# Side-chain replacements in a minibinder against AhpD

The target was alkyl hydroperoxide reductase AhpD from Burkholderiales.

Target sequence: MQARLDFYKASPEALKALIALEVAVGKLGLDPKLVDLVKLRASQINGCAYCIDLHTADLRKAGETDRRLATLGVWHETPFFTEREQAALAWTEALTEVAQTRAPDAAYAALAAQFTEAEQVNLTMAINTINSWNRLSIGFRKTLTA

Starting binder sequence: GLRAEGRAVLADPNYPYATPEIRRFIRELLRMSRDPNDPDSEGDEPGDNTPEEKARTRGLLEDLLEMLREMRQ

Co-folded model of the target and the binder:
Amino acid sequence: MQARLDFYKASPEALKALIALEVAVGKLGLDPKLVDLVKLRASQINGCAYCIDLHTADLRKAGETDRRLATLGVWHETPFFTEREQAALAWTEALTEVAQTRAPDAAYAALAAQFTEAEQVNLTMAINTINSWNRLSIGFRKTLTA
Amino acid sequence: GLRAEGRAVLADPNYPYATPEIRRFIRELLRMSRDPNDPDSEGDEPGDNTPEEKARTRGLLEDLLEMLREMRQ
């Protein structure tokens, strides 16, 4: 697969805007490991190979286990994720596929049980941010290198 | 210098708020702003960017590093 263009070079000012959002979300106080797990899950759903590779590597550097990484796509069938992680992952799935799911009440109820109102919005912004990165990478076919 | 500060962020896996996306952008800004006549450019891949593109890229790197410094306070 060959990249369609280098978006860092084609429009670095647009990338600055997305980076400013990335930085702002990072300041909101959510656990960075939780956010990285959300980013990986969204990237799996969207099928962004570059983003999956990036966030898998980052989670491993942060001490993530192979069992949790390998089963993330089927987290609801495992005992490996906390209730707070499960709520965040369900919300990530609901919003990443929002055109189909319409953010169902069950996913929201799980979110509201584990996250304050501010944290709910903060998590949603983290989900939006990773989906924006996924779209750039997929749309312009960002390649992996060996 | 500015480029050395960018490299220091990349070298510190625990640098606060430096997400993988931010680190990737720093890496790209360092690549696009490379100047073979500047010893601070050591270790970067060669680029073919114009002087105007390099100057713009250095400005973006400065803005990003300022954002990270402000978050650490």

All structures and effects on binding described here came from computation, not from experiment.

## Trial 1: I22V and R24I

Together, I22V and R24I were predicted to improve binding greatly. Binder R24, in helix 2, had hydrogen-bonded to target Y50 but sat near the positively charged target K142. I24 instead lay against target Y8, Y50 and L54, while V22 traded target E22 and V23 for I19. Nonpolar packing and relief of repulsion probably helped, although neither replacement was tested alone. This variant became the working design.

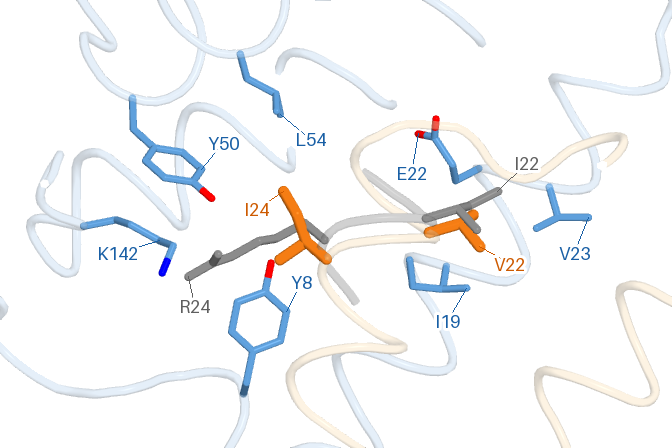
R24I and I22V near target Y8, I19, Y50, L54 and K142, with old side chains gray, new ones orange and target residues blue. These views use one predicted model apiece and draw its polar contacts as dashes; the text follows the consensus of the predictions, so the two can differ.

## Trial 2: N14D and K54A

N14D with K54A left predicted binding essentially unchanged. Neither the binder's loop position 14 nor its helix 3 position 54 made a lasting target contact, before or after, which likely explained the indifference. The pair was not kept.

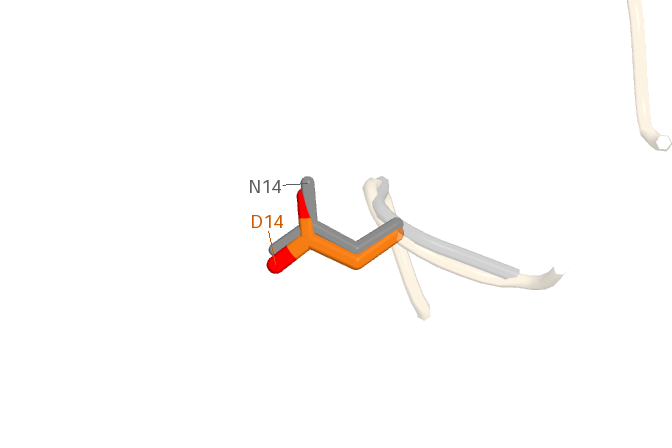
N14D, with no target residue near enough to be drawn.

## Trial 3: E21Y and M67D

The combination of E21Y and M67D was computed to be unfavorable. In helix 2, Y21 kept a hydrogen bond to target H55 and reached target L54 and I130, but gave up the glutamate's salt bridge with target K39. In helix 3, D67 lost the methionine's packing against target A20 and V23. Either loss may have outweighed the ring's added contacts, and the working design stood.

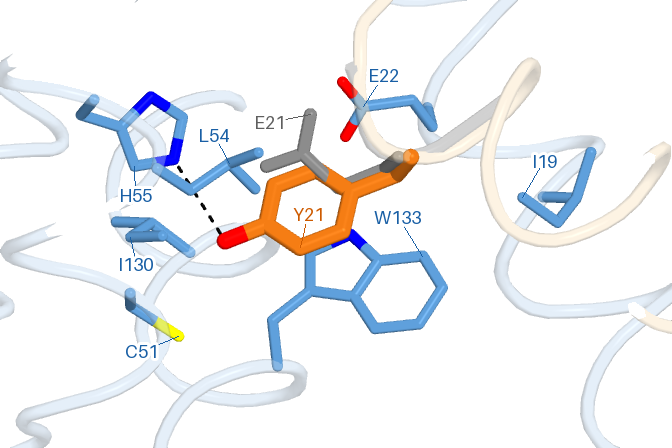
E21Y among target E22, L54, H55, I130 and W133.

## Trial 4: T57F and L64V

A variant carrying T57F and L64V, both in helix 3, was superior by the score. T57 had made no stable contact, whereas F57 reached target K9 and P12. V64 settled against target I19, which leucine had only grazed. Binder R56 also gained packing with target P12 and a salt bridge to target E13, suggesting a better-seated helix. Both replacements entered the working design.

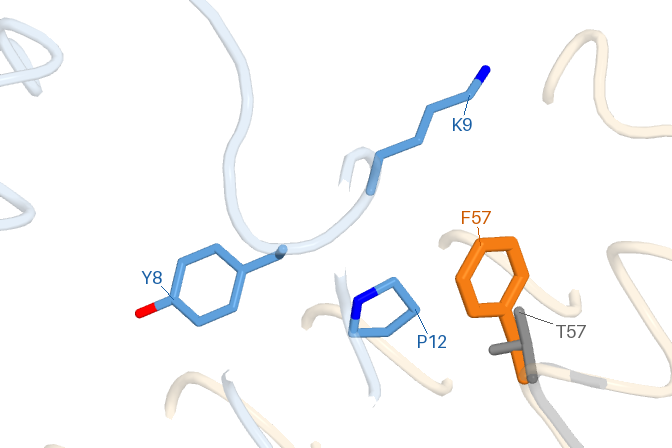
T57F beside target Y8, K9 and P12.

## Trial 5: I24N, F25L and F57R

I24N, F25L and F57R were jointly predicted to impair binding severely. Polar N24 retained target Y8 but lost Y50 and L54, and R57 only brushed target K9 and P12. L25 preserved the phenylalanine's partners and added target P12. Contacts from binder loop residues Y17 and T19 also diminished. Lost nonpolar packing was a plausible cause, though the contributions could not be separated. None of the replacements was retained.

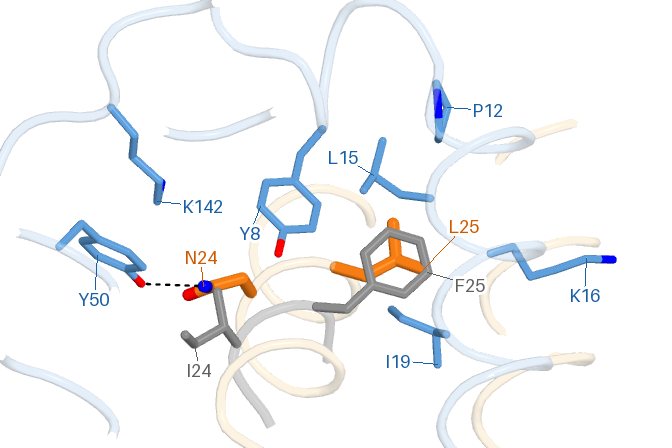
F25L and I24N with target Y8, P12, L15, K16, I19 and Y50.

## Trial 6: Y17D and L60K

With Y17D and L60K, the binder was inferior by the score. Its loop residue Y17 had covered target G26 and K27, while D17 scarcely reached G26. In helix 3, K60 formed a salt bridge with target E13 but lost target P12. The new charge pair apparently did not repay the lost packing, and both replacements were dropped.

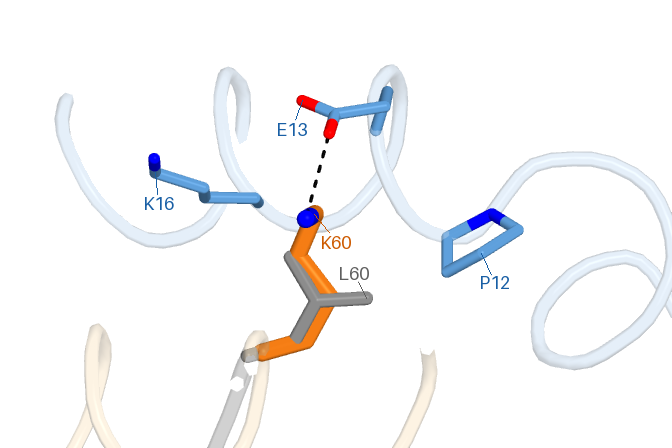
L60K next to target P12, E13 and K16.

## Trial 7: E28L and R31N

The helix 2 replacements E28L and R31N were computed to be unfavorable. L28 removed a negative charge near target D6 and still touched target Y8, but N31 lost the arginine's salt bridge to D6. Binder M32 also left target Y8, and binder N49 lost its hydrogen bond to target K9. Leucine may have added too little to offset these losses. The working design stayed as it was.

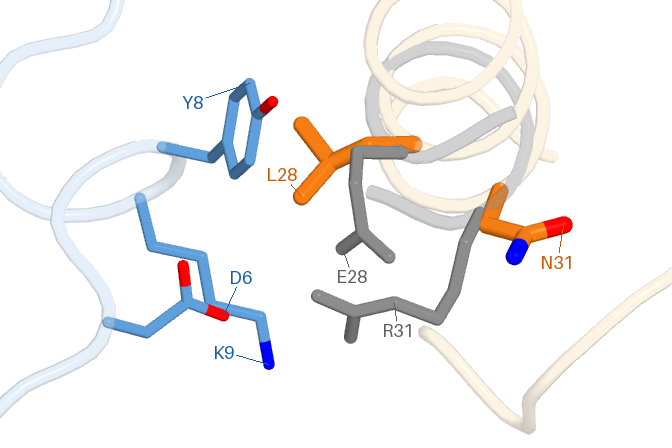
E28L and R31N near target D6, Y8 and K9.

## Trial 8: I24L, E28F and M71A

Introducing I24L, E28F and M71A was predicted to improve binding. F28 removed the charge near target D6 and lay across target Y8 and K9. L24 held target Y50 and L54 but released Y8, and A71 in helix 3 kept target K27 but not V23. The salt bridge from binder R31 to target D6 disappeared, so it seemed dispensable here. The broad ring at 28 may have compensated, but its share was not isolated. All three were carried forward.

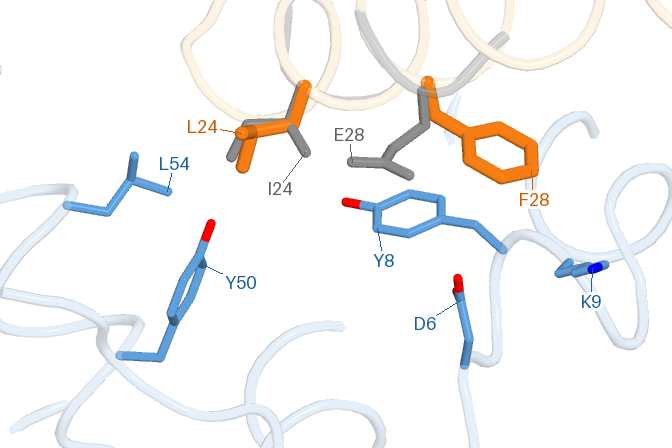
I24L and E28F with target D6, Y8, K9, Y50 and L54.

## Trial 9: P20H, V22L and M67I

P20H, V22L and M67I gave a variant that was inferior by the score. H20, in helix 2, gained a hydrogen bond to target Y50 but left target D58. L22 still met target I19, and I67 exchanged target K16 for V23. Binder E21 now hydrogen-bonded to target Y8 and lost its salt bridge with target K39, an indirect change that may have been costly. The variant was set aside.

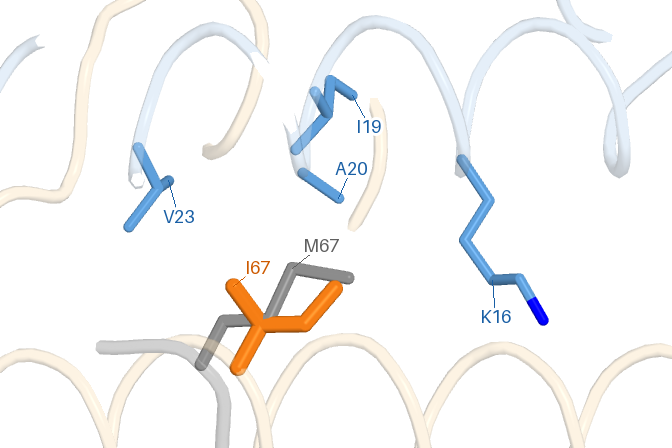
M67I alongside target K16, I19, A20 and V23.

## Trial 10: F25G and D63W

F25G paired with D63W was computed to be strongly unfavorable. Binder F25 had nestled among target Y8, L15, K16 and I19, a patch that glycine left almost uncovered. Glycine may also have loosened helix 2. In helix 3, W63 rested on target K16 and A20 but could not reproduce the aspartate's salt bridge to K16. Neither replacement was adopted.

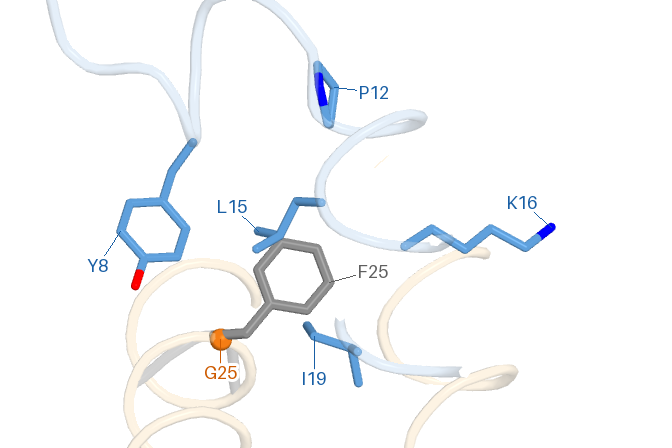
F25G facing target Y8, P12, L15, K16 and I19.

## Trial 11: E21L, V22L and F57A

The set E21L, V22L and F57A was predicted to impair binding greatly. L21 still packed against the target but could form neither the salt bridge to its K39 nor the hydrogen bond to its H55. A57 fell short of target P12, while L22 remained on target I19. The losses at binder positions 21 and 57 seemed the likeliest causes. The working design was unchanged.

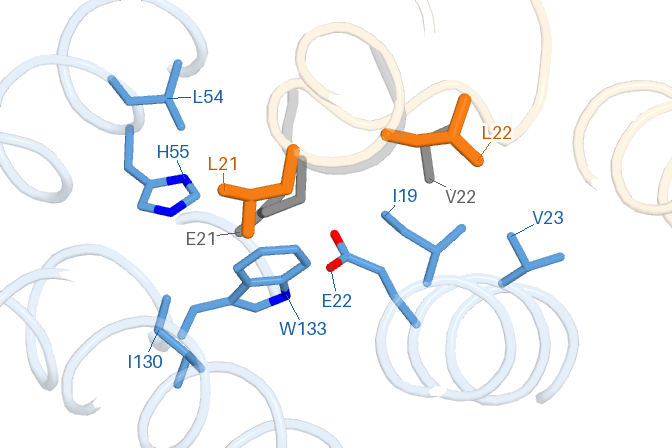
E21L and V22L among target I19, E22, L54, H55 and W133.

## Trial 12: F28G and R56E

By the score, F28G with R56E was inferior to the working design. G28 abandoned the ring's contacts with target Y8 and K9. E56 hardly reached target P12 and, with its charge reversed, lost the salt bridge to target E13. Either change could have accounted for the decline, and both were discarded.

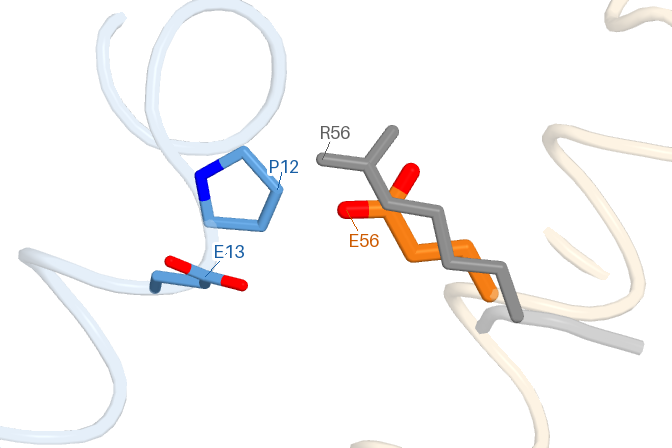
R56E beside target P12 and E13.

## Trial 13: Y17V, E21S and V64E

Y17V, E21S and V64E were computed to be highly unfavorable in combination. The short S21 touched only target W133, forfeiting the polar links to target K39 and H55. E64 put a charge beside the nonpolar target I19 and largely lost that contact, while V17 swapped target K27 for V23. Damage along both binder helices probably added up, and nothing was carried forward.

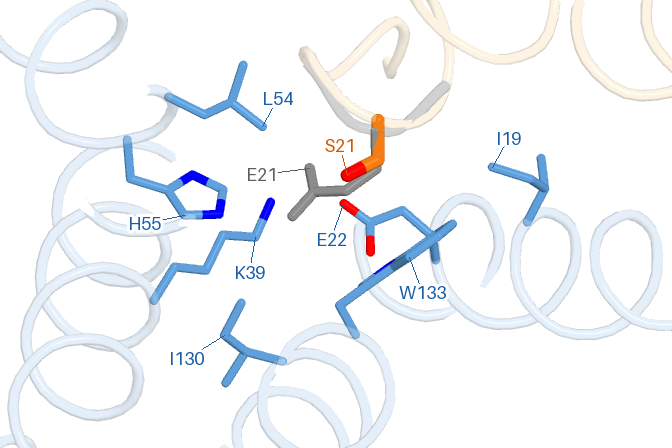
E21S with target E22, K39, H55 and W133.

## Trial 14: R56M and L60F

R56M and L60F were computed to be roughly neutral together. M56 lost the packing against target P12 and the salt bridge to target E13, while F60 spanned target P12, E13 and K16. The larger ring may have offset that loss, or both changes may have mattered little. The working design kept R56 and L60.

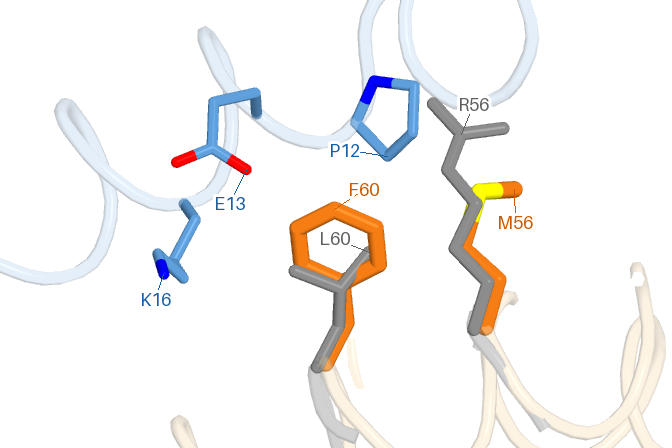
L60F and R56M near target P12, E13 and K16.

## Trial 15: P20K and V22Y

Binding was predicted to be impaired by P20K with V22Y. K20 made a salt bridge to target D58 but also approached the like-charged target K61. Y22 covered target I19 and V23, while binder V64 lost target I19 and binder L24 lost target Y50. Repulsion, or displacement of neighbors by the bulky ring, may have outweighed the gains. The pair was rejected.

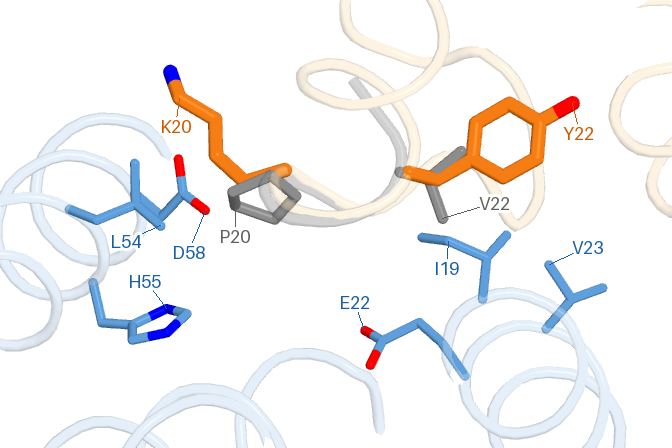
P20K and V22Y with target I19, V23, L54 and D58.

## Trial 16: F25Y and F28E

The variant with F25Y and F28E was about level with the working design by the score. Y25 kept the phenylalanine's contacts and added a hydrogen bond to the backbone of target P12. E28 lost target K9 and returned a negative charge near target D6, but the salt bridge from binder R31 to D6 reappeared. Gains and losses may have balanced, and neither replacement was taken up.

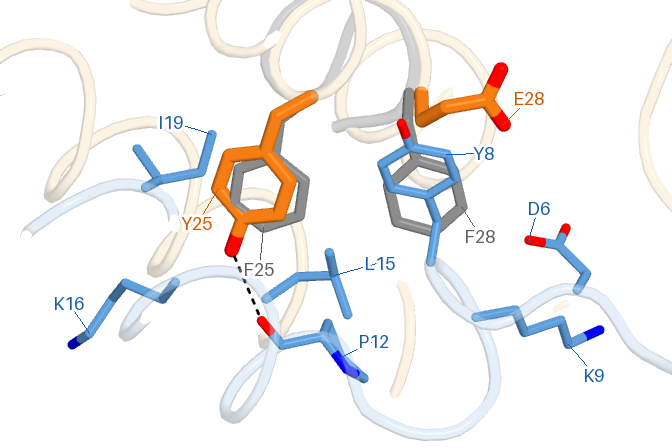
F25Y and F28E near target D6, Y8, K9, P12, L15, K16 and I19.

## The final design

The best design overall came from trial 8 and differed from the start by I22V, R24L, E28F, T57F, L64V and M71A. It was far superior to the start by the score, and its interface was modelled with confidence.

Final binder sequence: GLRAEGRAVLADPNYPYATPEVRLFIRFLLRMSRDPNDPDSEGDEPGDNTPEEKARFRGLLEDVLEMLREARQ

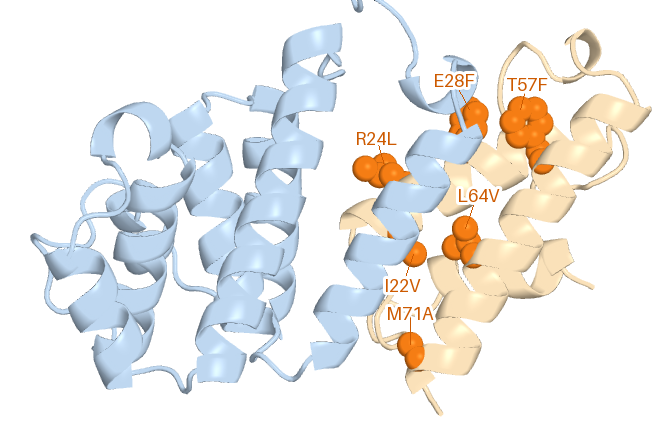
The whole final complex, with the target pale blue, the binder pale orange and side chains that differ from the start as orange spheres.

## What the predictions favored

Binder helices 2 and 3 carried most of the interface. Because replacements always came in groups, the preferences of single positions remained inferences.

In helix 2, the predictions favored glutamate at 21 for target K39 and H55, and leucine or isoleucine at 24 for target Y50 and L54. They favored an aromatic ring at 25 for target Y8, L15, K16 and I19, and a compact valine at 22. Phenylalanine at 28 suited target Y8 and K9, although glutamate was tolerated there alongside binder Y25.

In helix 3, they favored large nonpolar residues at 57 and 60 over target P12, valine at 64 against target I19 and methionine at 67 against target A20. Binder R56 and D63 complemented target E13 and K16, though the arginine could be given up alongside L60F. In the loop, binder Y17 covered target G26 and K27.

The predictions disfavored variants that removed the carboxylate at binder position 21, stripped the rings from 17, 25 or 57, enlarged the valine at 22, or put polar side chains at 24, 60, 64 or 67. A new salt bridge did not rescue the variants that gave up established packing to make it.